Student: A lone tryptophan stands out in the binding site of this target, probable carboxylesterase 2 from fabids. How does our 78-residue minibinder meet it?

The target sequence is MALKVGCEGLAGVNLIGIVLVHPYFWGTEPVGEESTAPAAGREFISALWRFTYPSTRGSDDPFFNPGKDSKLGELGCVKVLVFVAEKDILKDRGVYYSEILRKSGWKGVVELIEATGEGHVFHLEDPTCDNAVALEKKILAFLN

The starting binder is GPFSARDLRRFLASQVILAFEVPEDLDPDALPPEPLERLLDRAFRRPPRRLFRRRARIRRLSPNRVLVRFVNPFFLPQ

The two are predicted to dock like this:
Amino acid sequence: MALKVGCEGLAGVNLIGIVLVHPYFWGTEPVGEESTAPAAGREFISALWRFTYPSTRGSDDPFFNPGKDSKLGELGCVKVLVFVAEKDILKDRGVYYSEILRKSGWKGVVELIEATGEGHVFHLEDPTCDNAVALEKKILAFLN
Amino acid sequence: GPFSARDLRRFLASQVILAFEVPEDLDPDALPPEPLERLLDRAFRRPPRRLFRRRARIRRLSPNRVLVRFVNPFFLPQ
């Protein structure tokens, strides 16, 4: 997802940083290890996108596949943090987003953190586990 | 619809957190929701059928820093 944020009507307000937690990105061409994932799971992700945004052109819509966003390098903040979970079917898309952002000519800094052994949105299912506590602490430290 | 509420809750529960530098005299309780909602709407394309109903949670971290936390802009269907 390409994020364009203006400060209209909010004088003296500037976007400093963005954190993406298990971001919902996809695309028609597999990245990373996606070609080894079960076909039913891959179809579920693309079908869910069409369900939530029926007028989409599909999985290569730039809002769903940031690799198709020609303005990716124009992101208006100085830092981005991406969290992924090892067992999340969306993991490789978070990794991919961080890689393409680094290569886009964007002048900020992007960090990627993978939670080993965890699945999609594990921190909502068990907010008190060590990995969930660490995630929240990192967000606050990164954005301060 | 064709997806269970559990599946929608899990897969659409991605979070986006934004950090803004703000004036020190900005009252976080007086931060107007309408300009912030316009920022979120422009930053995250919403379906025209108002499938998206999401409130941002706003928190002041420090005198010049405000966090806005919300769920993925392709939010749960209405």

Tutor: Binder F74 rests against that tryptophan, target W49. The binder's first helix lies along target F44, L48 and F51, and its first strand pairs with a target strand. All structures and outcomes here are computed, not measured. Each trial mutates the best design so far, which we call the template.

Student: Is the F20->L, F74->A variant predicted to bind more strongly?

Tutor: Yes, it appears to, and it becomes the template. In the first strand, L20 keeps the phenylalanine's contacts with target V13 and L15, while loop residue A74 lets go of W49. Leucine may suit that aliphatic patch, but neither mutation can take the credit alone.

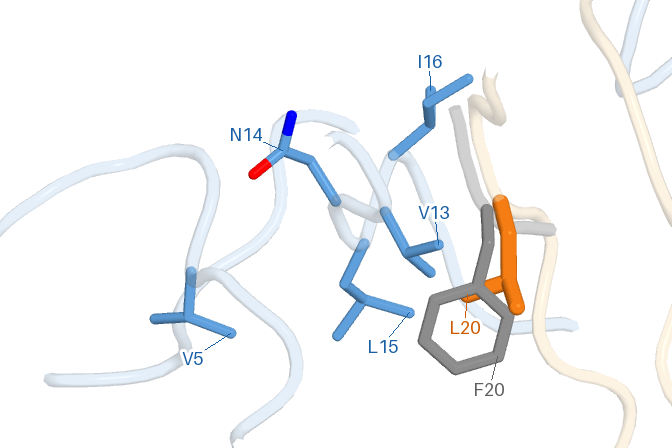
F20->L beside target V13 and L15, with the old side chain gray, the new one orange and target residues blue. Here and below, any dashes link polar atoms that lie close in one sampled model; only those that persist from model to model count as bonds in the text.

Student: Say we add A43->Q and F75->M. Gain, loss or no real change?

Tutor: No real change is predicted, so the template stays. In the second helix, Q43 keeps target I18, reaches L15 and hydrogen-bonds to the G76 backbone. Loop residue M75 loses the phenylalanine's contact with target L124, so the effects may cancel.

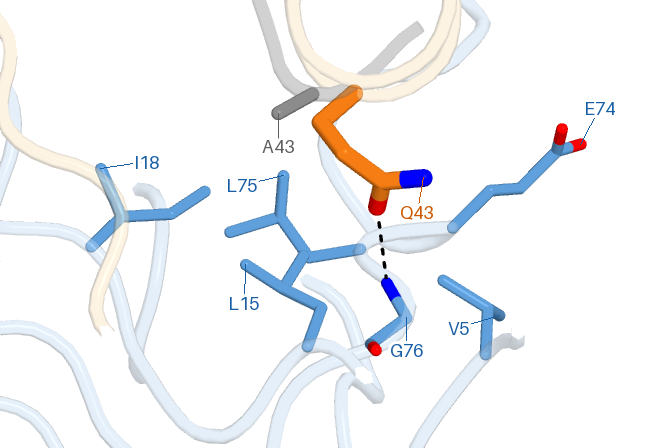
A43->Q near target L15, I18 and G76.

Student: Summarise the binding consequence of F11->W.

Tutor: Predicted binding is unaltered, and we keep phenylalanine. From the first helix it sits among target F44, I45, L48, I89 and H120. Tryptophan retains these and adds L90, so the pocket seems to have room for a larger ring without rewarding it.

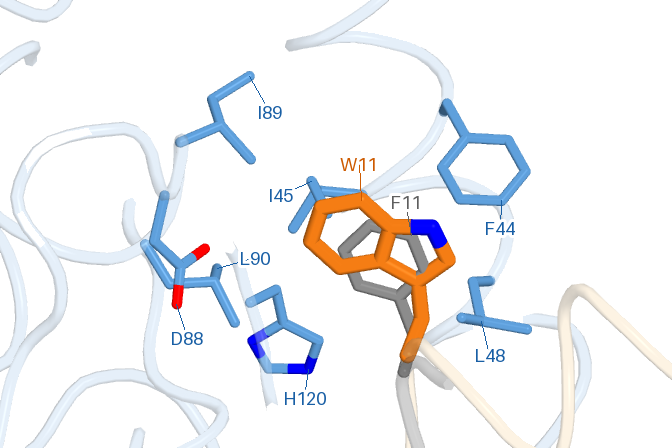
F11->W among target F44, I45, L48, I89, L90 and H120.

Student: Might P35->A, L61->V and R69->T be expected to bind more poorly?

Tutor: No, this variant should bind better, and all three enter the template. A35 still touches target L10, and V61, in the second strand, still touches L140 and L143. T69, in the third strand, gives up a salt bridge to target E136. Elsewhere, binder Q15 gains a hydrogen bond to target H123. Removing proline may favor the second helix, though no mutation is isolated.

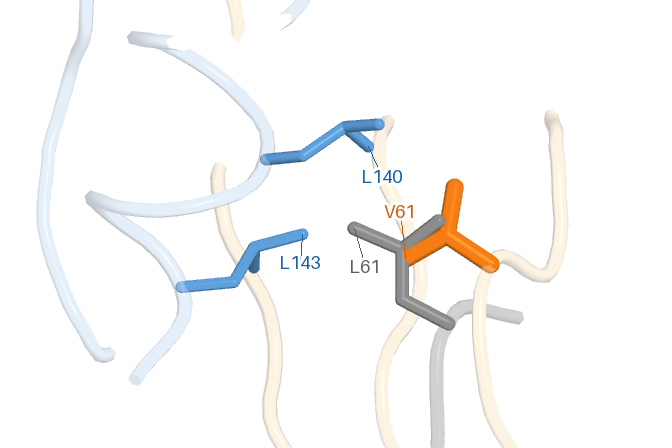
L61->V beside target L140 and L143.

Student: Are D7->W, L26->V and R45->Y predicted to strengthen binding?

Tutor: No, binding appears comparable, and none is kept. W7 touches target F44 as aspartate does, while V26 loses a faint contact with V13. Loop residue R45 lies near the similarly positive target K71; tyrosine instead meets P62 and D69 and hydrogen-bonds to R57. Meanwhile binder F3 loses target A47 and L48, perhaps offsetting any benefit.

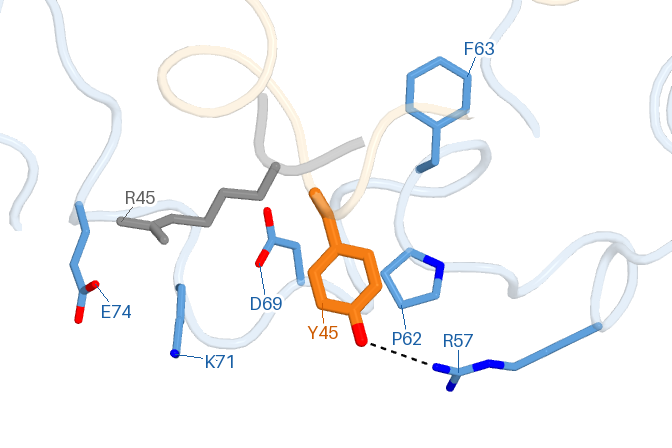
R45->Y near target R57, P62, D69 and K71.

Student: With R10->H and Q15->K, is it a gain, a loss or neither?

Tutor: Neither, by prediction, so the template stands. H10 keeps the backbone hydrogen bond to target H120 but loses the salt bridge to E125. K15 keeps its strand pairing with target V21 but loses the hydrogen bond to H123. Those polar side-chain links look dispensable.

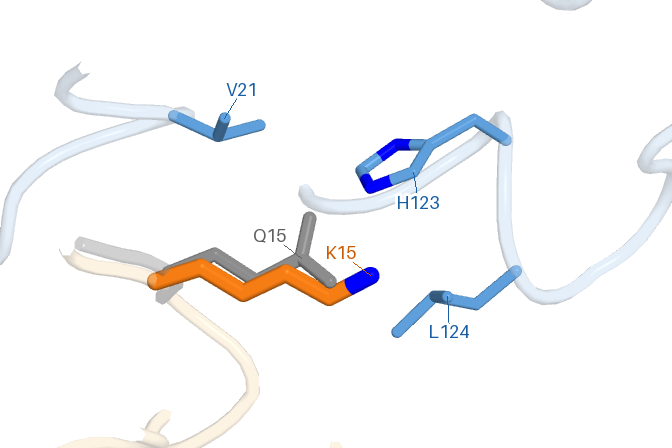
Q15->K beside target V21 and H123.

Student: What is the consequence of P47->L and R65->Y?

Tutor: Modelled binding is unaltered, and both are dropped. Loop residue L47 only grazes target F63, which proline rests against. In the third strand, Y65 covers target I16 and L143 as arginine does, without the hydrogen bond to the L143 backbone. The nonpolar contact may be what matters there.

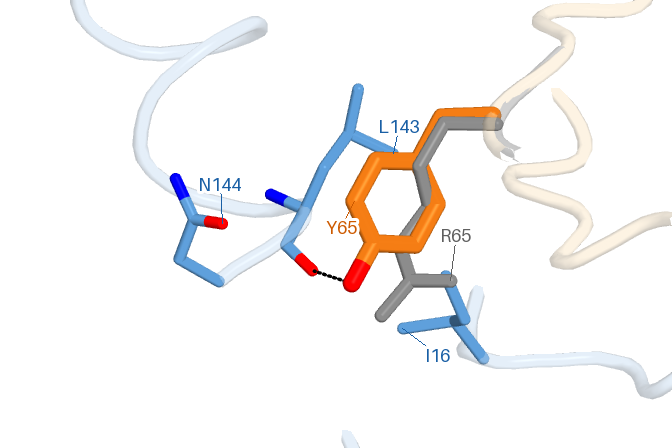
R65->Y beside target I16 and L143.

Student: Might I17->L, A19->F and P47->L bind more poorly?

Tutor: Yes, poorer binding is expected, so we keep the template. L17 and F19 preserve the strand pairing, and L17 adds target I139. F19 trades target F142 for contacts with I16, G17 and K79, while L47 leaves F63. Binder A35 and L39 also lose target L10. Since P47->L is tolerated in the previous trial, suspicion falls on the strand, where a bulky ring may fit poorly.

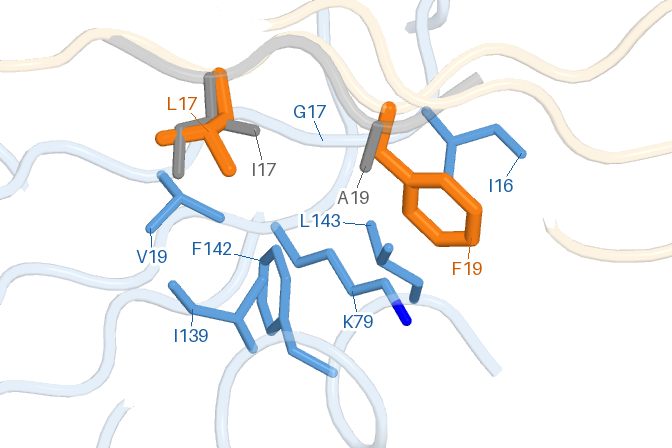
A19->F and I17->L near target I16, G17, V19, I139, F142 and L143.

Student: Is the E21->S, L36->H, R42->V variant predicted to bind more strongly?

Tutor: No, it appears to bind more weakly and is set aside. S21 keeps the backbone pairing with target N14 and the contact with I16. In the second helix, H36 loses a light touch on target L10, and V42 exchanges a marginal C7 contact for V5 and G76. These contacts do not clearly explain the loss.

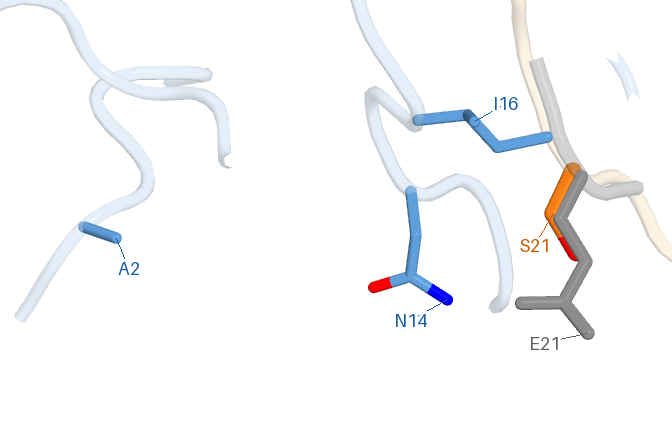
E21->S beside target N14 and I16.

Student: Say we make L20->A, E21->Y and R46->K. Gain, loss or no real change?

Tutor: A predicted loss, so the template is unchanged. Alanine is too short to fill leucine's place against target V13 and L15, and only brushes the strand. Y21 preserves glutamate's contacts, while loop residue K46 loses target F63. Lost hydrophobic contact at position 20 is a plausible cause, though unproven.

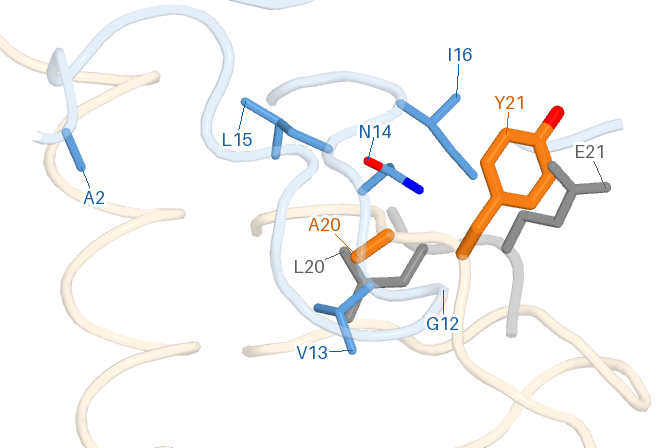
E21->Y and L20->A along target V13, N14, L15 and I16.

Student: Summarise the effect of L31->V.

Tutor: Computed binding is unaltered, and leucine stays. It skims target G9, L10 and V13 from a binder loop, whereas valine settles against L10. Firming up this peripheral contact seems to add little.

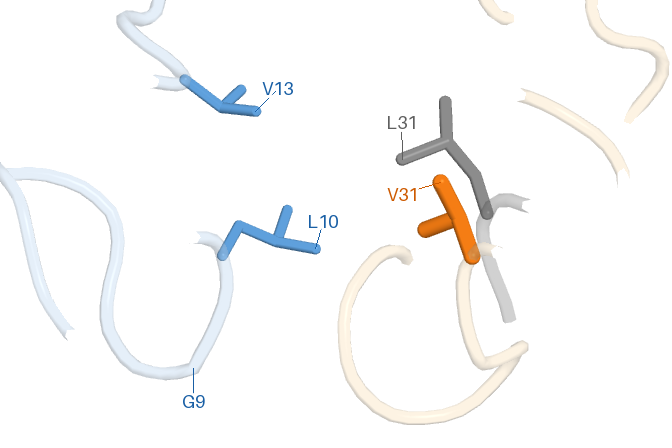
L31->V near target G9, L10 and V13.

Student: Should we expect poorer binding from E21->Q and P23->A?

Tutor: No, binding should be similar, and neither is kept. Q21 meets target N14 and I16 as before. Just past the strand, A23 replaces proline's contact with target G12 by a backbone hydrogen bond. Alanine has the amide hydrogen that proline lacks, but the exchange brings no evident benefit.

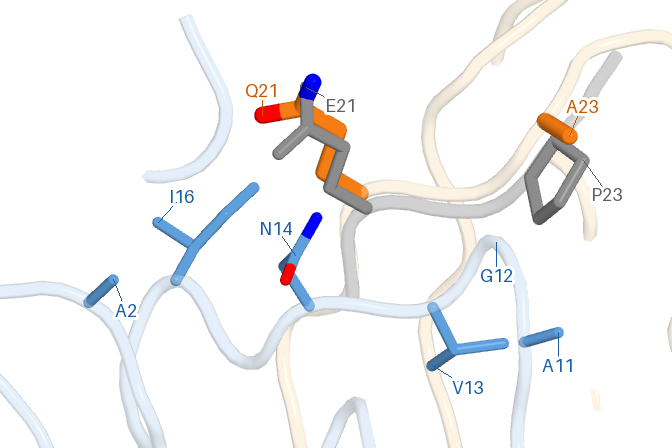
E21->Q and P23->A near target G12, N14 and I16.

Student: Is G1->F predicted to bind more strongly?

Tutor: No, it appears comparable, so glycine remains. Glycine makes no lasting contact, while phenylalanine reaches target F51. A chain end is often mobile, which may limit the value of a ring there.

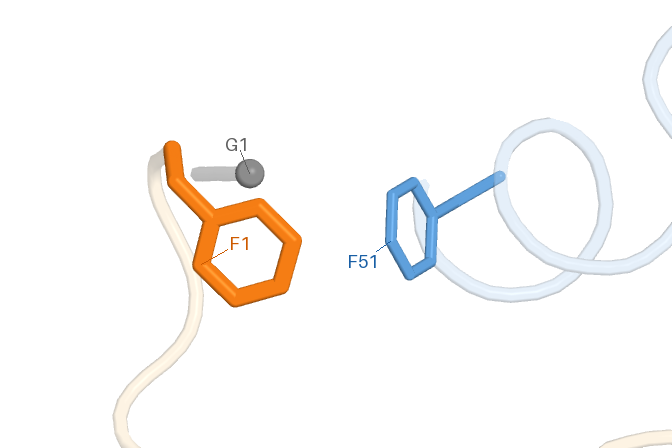
G1->F beside target F51.

Student: Take Q15->M, R42->Y and L67->D. Gain, loss or no real change?

Tutor: The prediction is a loss, and all three are discarded. M15 keeps target V21 but loses the H123 hydrogen bond. Y42 gains target L15, L75 and G76, with hydrogen bonds to the E74 and G76 backbone. In the third strand, D67 loses target I139 and puts a charge against L143, which may be costly. However, both variants that replace R42 fare worse, so that position is also suspect.

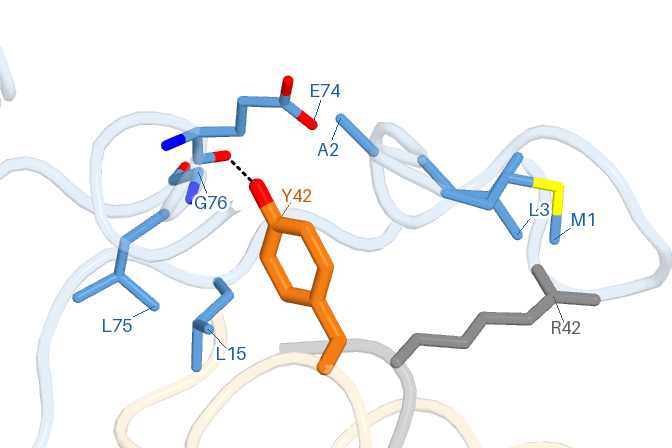
R42->Y near target L15, E74, L75 and G76.

Student: What follows from D7->A and E21->D?

Tutor: Predicted binding is unaltered, and the template stays. A7 still touches target F44, and D21 still pairs with N14 and touches I16. With alanine and tryptophan both accepted, position 7 seems undemanding.

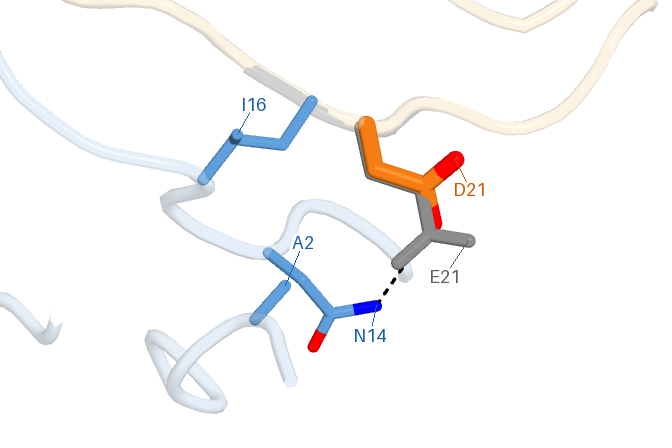
E21->D beside target N14 and I16.

Student: Might E21->W bind more poorly?

Tutor: No, binding should be similar, and we keep glutamate. Tryptophan retains the same links to target N14 and I16. Every residue tried here does so, suggesting that this position works mainly through its backbone and that the losses accompanying serine and tyrosine arise from their companion mutations.

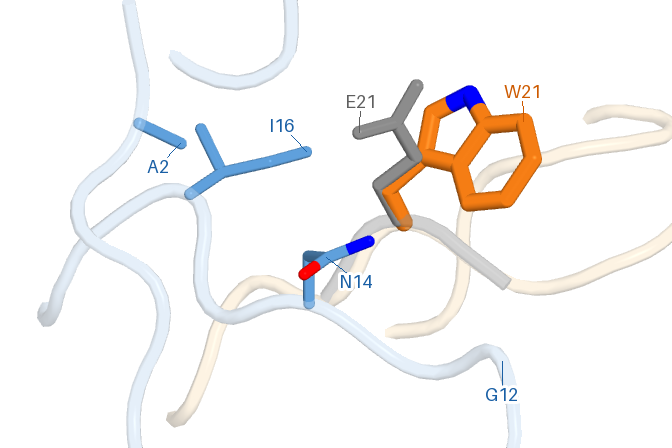
E21->W beside target N14 and I16.

Student: Is F11->Y predicted to strengthen binding?

Tutor: No, it appears comparable and is not adopted. Tyrosine keeps target F44 and L48 but loses I45, I89 and H120. All three aromatic residues share the F44 and L48 contacts, which may be the ones that count.

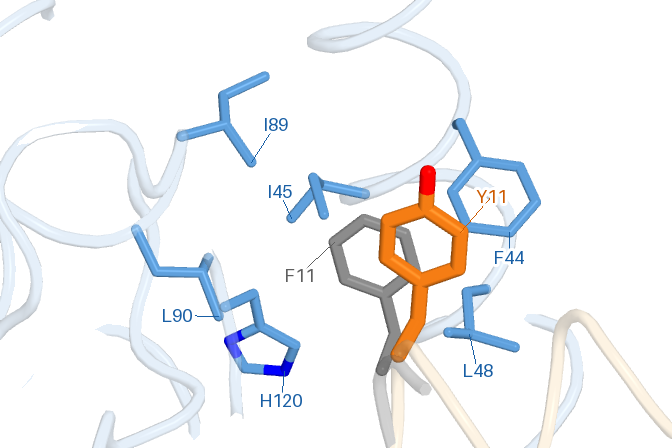
F11->Y among target F44, I45, L48, I89 and H120.

Student: Say we introduce R45->K. Gain, loss or no real change?

Tutor: A predicted gain, and lysine enters the template. It still touches target K71 but also reaches the acidic E74. The positive charge may be better placed this way. Simple relief of repulsion is a less convincing explanation, since the variant with uncharged tyrosine shows no gain.

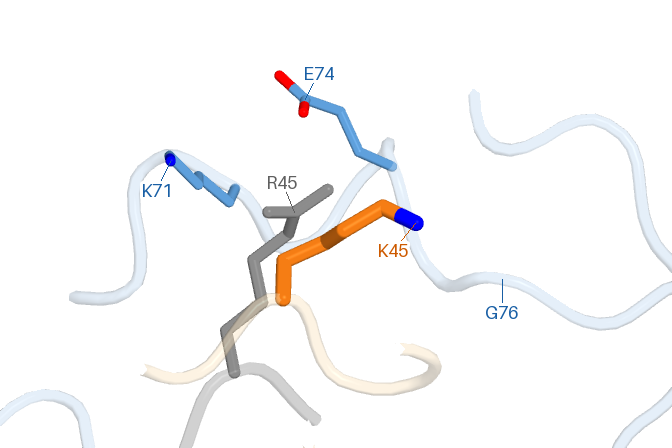
R45->K beside target K71 and E74.

Student: Which design comes out best overall?

Tutor: This last template, carrying F20->L, P35->A, R45->K, L61->V, R69->T and F74->A. It is predicted to bind far better than the start, with a confidently modelled interface.

Its sequence is GPFSARDLRRFLASQVILALEVPEDLDPDALPPEALERLLDRAFKRPPRRLFRRRARIRRVSPNRVLVTFVNPAFLPQ

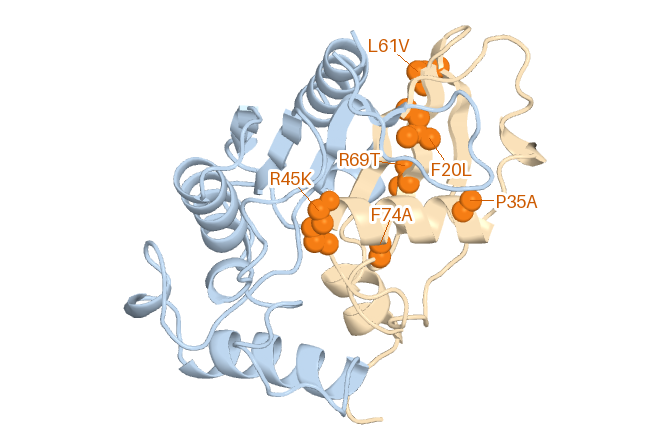
The final complex, with the target pale blue, the binder pale orange and side chains that differ from the start as orange spheres.

Student: What does this target want from a binder?

Tutor: The predictions favor a binder strand, residues 15 to 21, paired with the target from V21 back to N14. Along it they favor I17, a small A19 facing target F142 and L143, and leucine at 20 against V13 and L15. Position 21 accepts varied side chains.

They also favor hydrophobic F3, L8 and L12 and an aromatic residue at 11 against the target helix bearing F44, L48 and F51. Nonpolar V61 and L67 cover target I139, L140 and L143, and binder P77 now meets W49. At 45, lysine beside target E74 is the only mutation predicted to help on its own.

They lean against bulk at 19, alanine at 20, a charge at 67 and replacing R42, although each warning comes from combined mutations. Extra contacts at the margins, as at positions 1 and 31, bring no predicted advantage.